# A nanobody against a fungal CVNH domain

The surface covered by this nanobody ran from a short helix to a pair of strands and their neighbouring loops. It offered leucines, alanines and a phenylalanine to pack against, with an aspartate, a glutamine and an arginine as polar partners. The target was a CVNH domain protein from Ceratobasidium sp. AG-Ba. All structures and binding effects here were computed, not measured, and may be mistaken.

Target sequence: MSFSRNSRNIHLEGDATLVAECERAGGRGFANSTLNLNTCLGNIDGSFKWGQTDYSLTALNVRLEGTVLKARLQRAESAAEFKESQVNLDDHIENHNGQLRYTP

Starting nanobody: EVQLVESGGGVVQPGGSLRLSCAASGSVSNIRYMAWYRQAPGKQRELVALISKSGTTKSADSVKGRFTISRVNAKDTVYLQMNSLRPEDTALYYCYMLTAEGDEFDVYWGQGTLVTVSS

Backbone model:
Amino acid sequence: MSFSRNSRNIHLEGDATLVAECERAGGRGFANSTLNLNTCLGNIDGSFKWGQTDYSLTALNVRLEGTVLKARLQRAESAAEFKESQVNLDDHIENHNGQLRYTP
Amino acid sequence: EVQLVESGGGVVQPGGSLRLSCAASGSVSNIRYMAWYRQAPGKQRELVALISKSGTTKSADSVKGRFTISRVNAKDTVYLQMNSLRPEDTALYYCYMLTAEGDEFDVYWGQGTLVTVSS
């Protein structure tokens, strides 16, 4: 299930590090957790793509608004063209017993 | 005006090696990354490899394990070491530089250096 339902203080550090306080299983408090989004998100022709890598290398103005990651992503066919794009991290990020996890 | 000047292209047999270099003329600030692109006859220009200011690299799947991008920070010079060359690597190779400050960016291209892989 989506991580935002039982996580708090959700934010981005740098261009790619998702940070949150994630509730442990059984209601046993919260754990600080981080996930490097470059391990599970890429930039394919100006769009975010789950299962690819390293989106931030070709991104400008990366920010997180709520659970929505936004950036200007470089187009593959025109290296001078950047497309404003977004992806909702709740779509594939889960809280597993206090740890952020990418789920395909 | 900033100009990118490539060198190192040429004709080489399959299995051979070449090293391309690219230097920026003039003062350049706020480099986000430098890269090599290539364009074969009748094909679209494609990314070969990039290197960020911090030294992080990314390469196209077609050249992984064969090509290595590197840079010398003091000279704003980027290199492409090309090993185990194949006929399909034949292309015009372009140096690329992206600079960015805040929401503004600029793109610079070299004029290209030709690599021909043939027996």

Numbering is sequential along each chain, not by an antibody scheme. Initially, the binder's CDR1 paired R32 with target D15, CDR2 lay against target L57, and CDR3 and the framework covered target L60, R72, Q74, A79, A80 and F82. Each mutant was compared with the baseline, the best design up to that point.

## L50I and Y96R

With L50I and Y96R, the modelled interaction became much weaker, and no reliable pose emerged. Binder L50 had only grazed the target, whereas Y96 had hydrogen-bonded to target Q74 and the A79 backbone while packing on A79. Putting a flexible cation in place of that ring was the likelier problem.

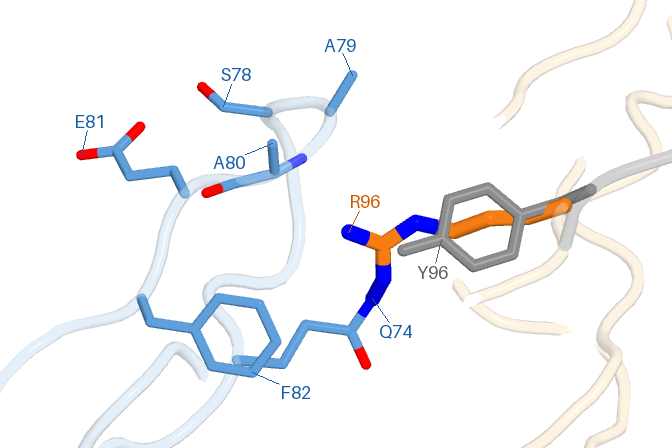
Y96R near target Q74 and A79, with the old side chain gray, the new one orange and target residues blue. Dashes in these pictures mark polar contacts in a single prediction; the text counts only contacts that most of the models share.

## Y96F, L98V and F105Y

Together, Y96F, L98V and F105Y strengthened the modelled interaction. Binder F96 still packed on target A79 but lost the tyrosine's hydrogen bonds, and framework Y37 took over bonding to target Q74. Binder V98 kept target F82, while Y105 kept L60, R72 and F82 but left A80. No substitution could be credited alone, and all three entered the baseline.

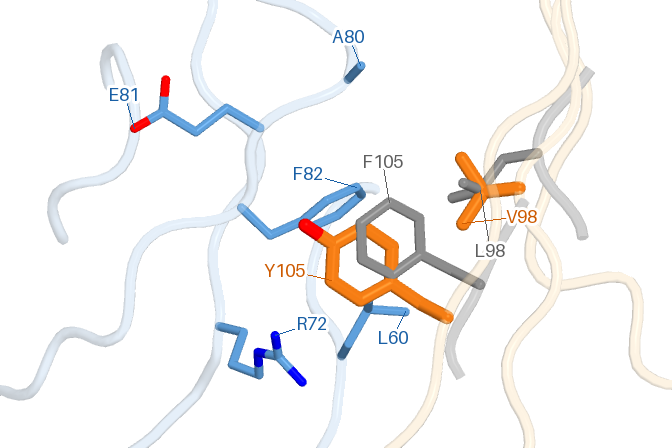
F105Y and L98V beside target L60, R72 and F82.

## L50T and Y105F

L50T with Y105F left the modelled interaction about the same, so the baseline stayed. Binder T50 only brushed target L57, where leucine had packed, and F105 covered the same target residues as tyrosine. Binder K58 gained a hydrogen bond to the target's T53 backbone. The hydroxyl at 105 seemed dispensable here.

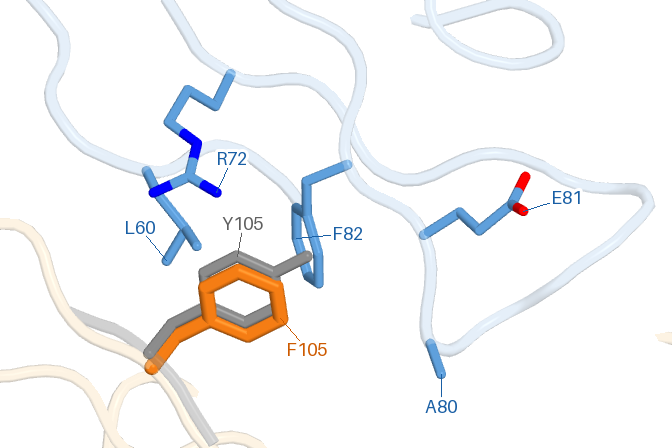
Y105F beside target L60, R72 and F82.

## Y33E, V98I and Y105M

The modelled interaction weakened sharply with Y33E, V98I and Y105M, leaving no trustworthy pose. All three binder positions had packed on target F82, and Y33 had also packed on T58 and bonded to Q74. Removing two rings and bringing a carboxylate to this nonpolar patch plausibly disrupted it.

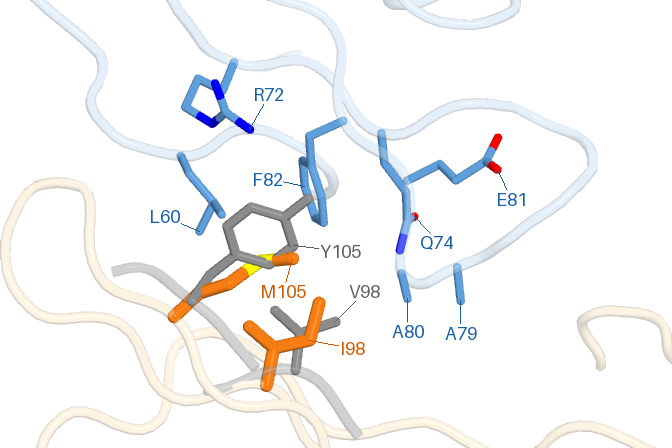
Y105M and V98I around target L60, R72 and F82.

## Y33M, T56E and V107P

Y33M, T56E and V107P made no appreciable difference to the modelled interaction and were not retained. Binder M33 kept target F82 but lost T58 and Q74, while E56 and P107 still packed on target L57 and A80, respectively. Small gains and losses elsewhere may have balanced. Position 33 apparently could manage without a ring.

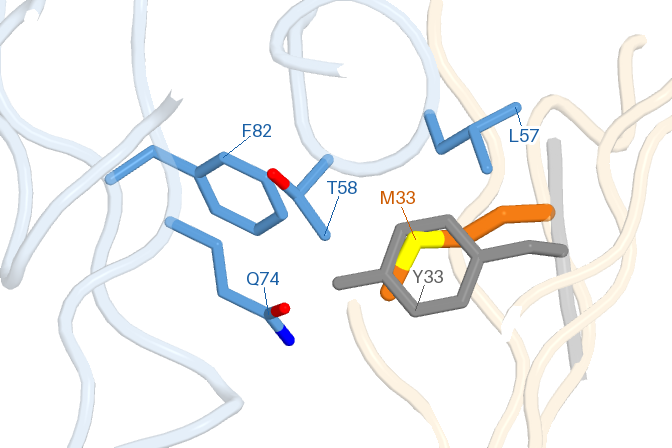
Y33M near target T58, Q74 and F82.

## R32W, L50T and F96L

A much weaker modelled interaction followed R32W, L50T and F96L, with no dependable pose. Binder R32 had formed a salt bridge with target D15 and bonded to the backbone of S56 and A59, a network tryptophan could not reproduce. L50T had been tolerated earlier, so suspicion fell on R32W or the loss of the binder's F96 ring from target A79.

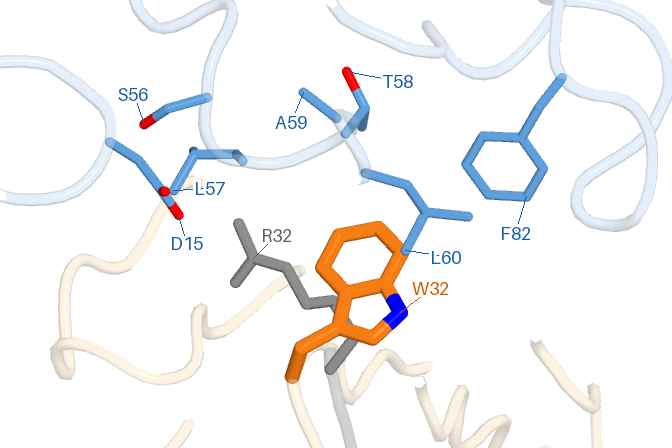
R32W near target D15, S56, A59 and L60.

## S52D and Y105F

Pairing S52D with Y105F weakened the modelled interaction. The contacts offered no explanation: binder residue 52 still skimmed target L57, and F105 packed as before. Since Y105F had appeared in a neutral mutant, the new charge beside a leucine was the more probable cost.

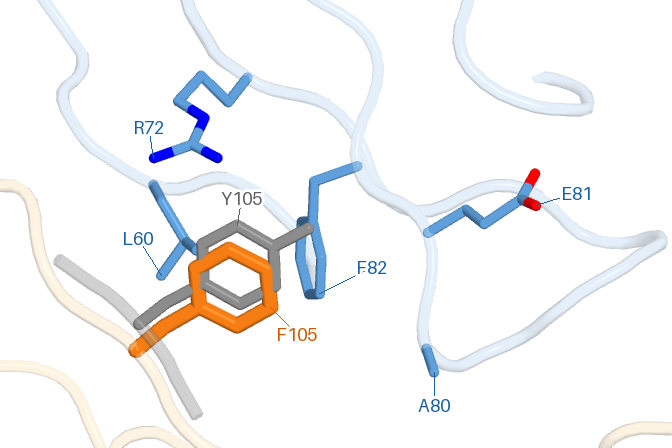
Y105F against target L60, R72 and F82.

## Y33I and K53Y

The modelled interaction grew stronger with Y33I and K53Y. Binder I33 gave up the bond to target Q74 but preserved packing on T58 and F82. Binder K53 had made no lasting contact, whereas Y53 packed on target D15 and hydrogen-bonded to it. Target L57 also gained binder S52 as a partner and lost K58. Giving D15 a partner besides binder R32 was an attractive explanation, though untested alone. Both substitutions joined the baseline.

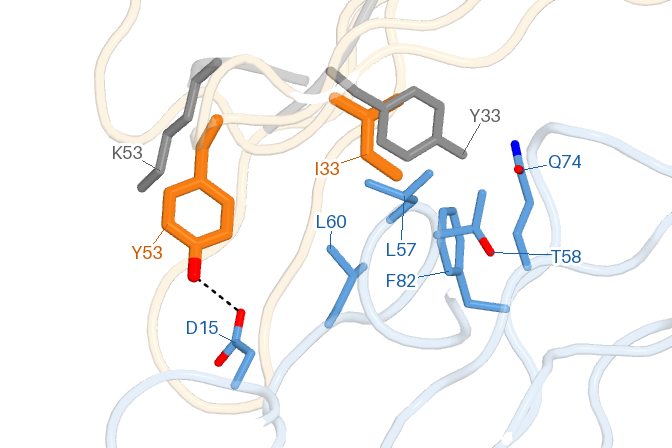
Y33I and K53Y with target D15, T58 and F82.

## T56Y and Y105V

T56Y and Y105V made the modelled interaction far weaker. Binder Y56 still packed on target L57, but V105 lost both the packing on target F82 and the backbone hydrogen bond that Y105 made there in this baseline. Binder Y37 also lost target Q74. Valine was probably too short to span L60, R72 and F82.

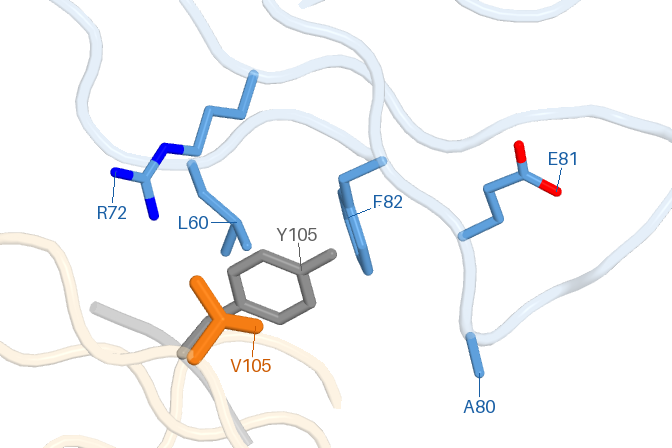
Y105V among target L60, R72 and F82.

## I33P, Y53W and K58D

Combining I33P, Y53W and K58D greatly weakened the modelled interaction. Binder P33 no longer packed on target T58 or F82, and W53 lost D15, while position 58 remained marginal. Proline may also have distorted CDR1, and the bulkier indole perhaps could not place its donor where the tyrosine hydroxyl had been.

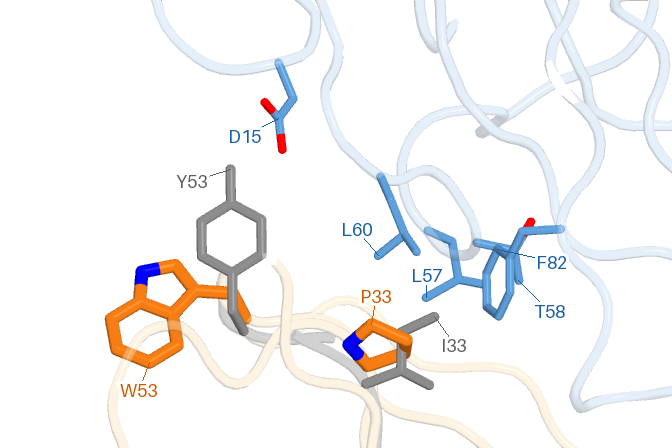
I33P and Y53W near target D15, T58 and F82.

## R32Y, L50Q and D103N

R32Y, L50Q and D103N gave a far weaker modelled interaction and no credible pose. Binder D103 had been peripheral, but tyrosine at 32 removed the charge pairing with target D15, and glutamine at 50 put an amide where leucine had met target L57. Either could have contributed.

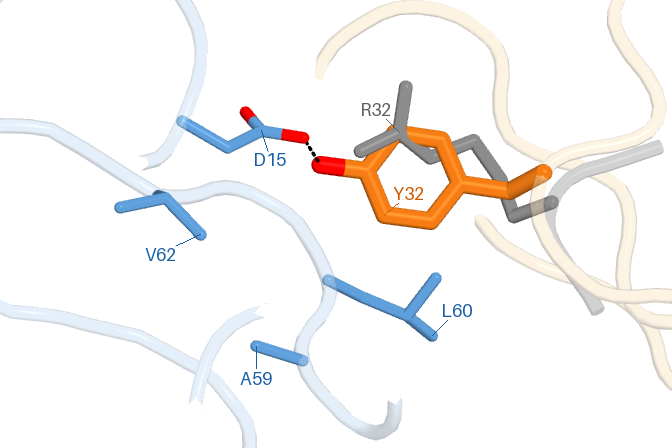
R32Y beside target D15 and L60.

## T56S and V98N

After T56S and V98N, the modelled interaction was much weaker and the pose uncertain. Binder V98 had packed on target L60 and F82, where an amide would probably pay for shedding water without finding a partner. T56S also removed a methyl group next to target L57.

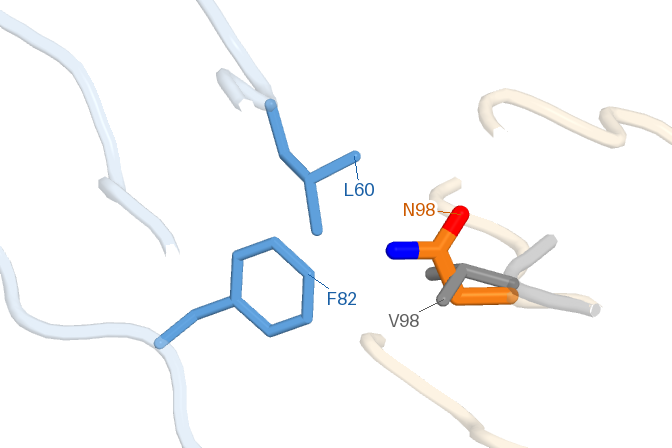
V98N, overlaid on the baseline pose, with target L60 and F82.

## S52N, Y53H and F96Y

The modelled interaction held roughly steady with S52N, Y53H and F96Y, and the baseline was kept. Binder N52 packed on target L57, and H53 preserved the hydrogen bond to D15, though not the packing. Binder Y96 recovered its bonds to target Q74 and A79, yet these brought no net gain in this combination.

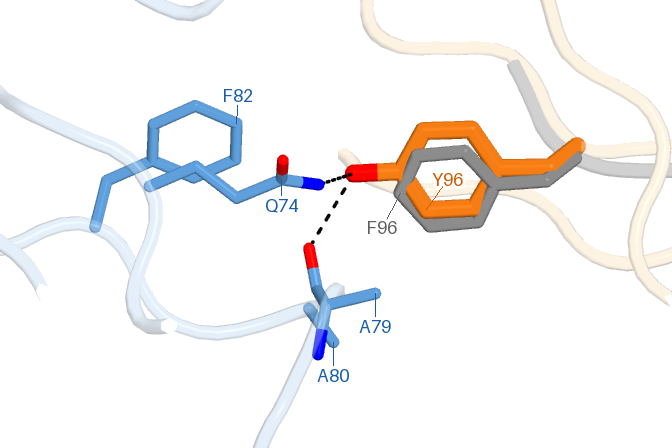
F96Y beside target Q74 and A79.

## R32W, I33W and F96Y

R32W, I33W and F96Y weakened the modelled interaction severely, and no pose could be trusted. Tyrosine at binder 96 had already been accommodated, which pointed to CDR1. The adjacent tryptophans removed the salt bridge to target D15 and may have crowded target T58 and F82.

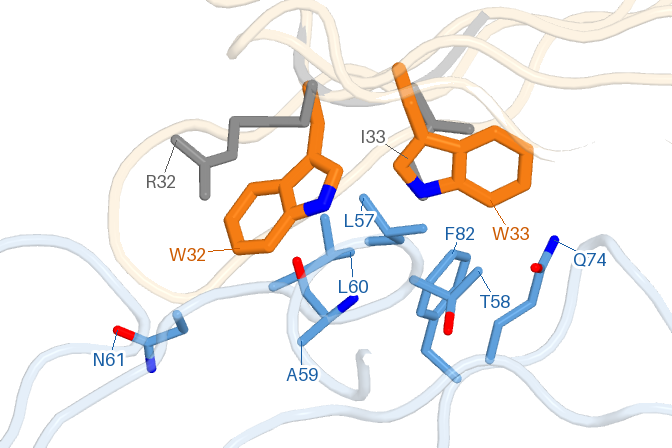
I33W and R32W, overlaid on the baseline pose, near target T58, L60 and F82.

## S29I, S52N and T57W

S29I, S52N and T57W produced a stronger modelled interaction. Their own contacts explained little: binder I29 had no stable partner, N52 packed on target L57 as serine had, and W57 only grazed it. However, binder L50 gained packing on target T58, and binder K58 on target L57, suggesting that CDR2 had settled differently. All three were carried forward.

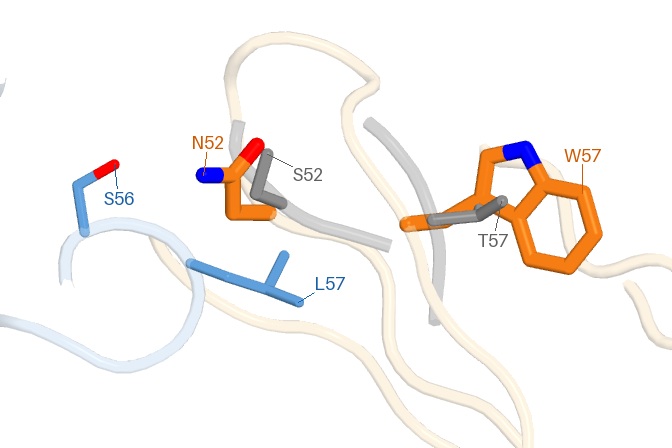
S52N and T57W near target S56 and L57.

## L50T, K58F and V98L

With L50T, K58F and V98L, the modelled interaction turned far weaker, without a reliable pose. Binder L50 and K58 had packed on the target helix, and V98 on target L60 and F82. Both T50 and L98 had been tolerated in other settings, so K58F or the combination may have been responsible.

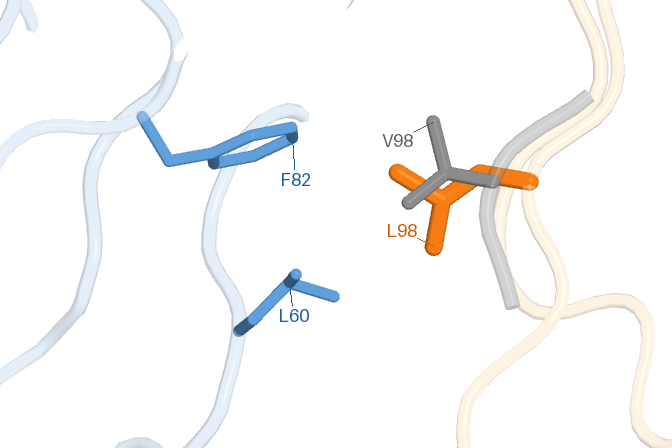
V98L next to target L60 and F82.

## I33D, F96V and V107L

I33D, F96V and V107L left the modelled interaction much weaker and the pose unresolved. They introduced a charge where binder I33 had met target T58 and F82, removed the ring over target A79, and added bulk beside target A80. The aspartate echoed the earlier glutamate at 33, though neither was tested alone.

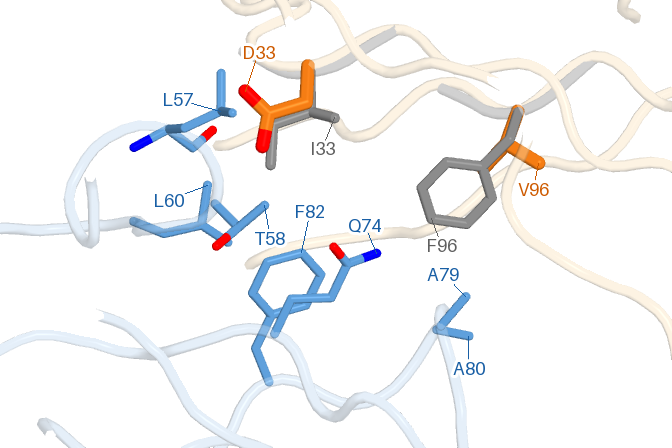
I33D and F96V, overlaid on the baseline pose, near target T58, A79 and F82.

## What the target wants

The best design carried S29I, Y33I, S52N, K53Y, T57W, Y96F, L98V and F105Y. Its modelled interaction was much stronger than the starting nanobody's, with a confidently predicted interface.

Final nanobody: EVQLVESGGGVVQPGGSLRLSCAASGSVINIRIMAWYRQAPGKQRELVALINYSGTWKSADSVKGRFTISRVNAKDTVYLQMNSLRPEDTALYYCFMVTAEGDEYDVYWGQGTLVTVSS

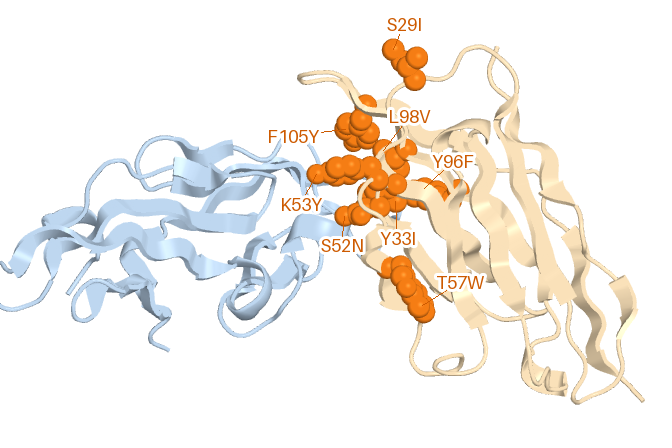
The final complex, with the target pale blue, the binder pale orange and side chains that differ from the start as orange spheres.

The predictions favored arginine at binder 32 to pair with target D15, supported by a tyrosine or histidine donor at 53. Around target F82 and L60, they favored an uncharged packing residue such as isoleucine at binder 33, valine at 98, and tyrosine or phenylalanine at 105. Target A79 suited a ring at binder 96, alongside framework W109 and Y37, the latter also bonding to target Q74. Binder V107 covered target A80, while L50, N52, T56 and K58 gathered around target L57.

Because substitutions came in groups, the warnings remained inferences. The predictions argued against replacing binder R32 with an aromatic residue, putting acids, proline or tryptophan at 33, aspartate at 52 or an amide at 98, and removing the rings at 96 and 105.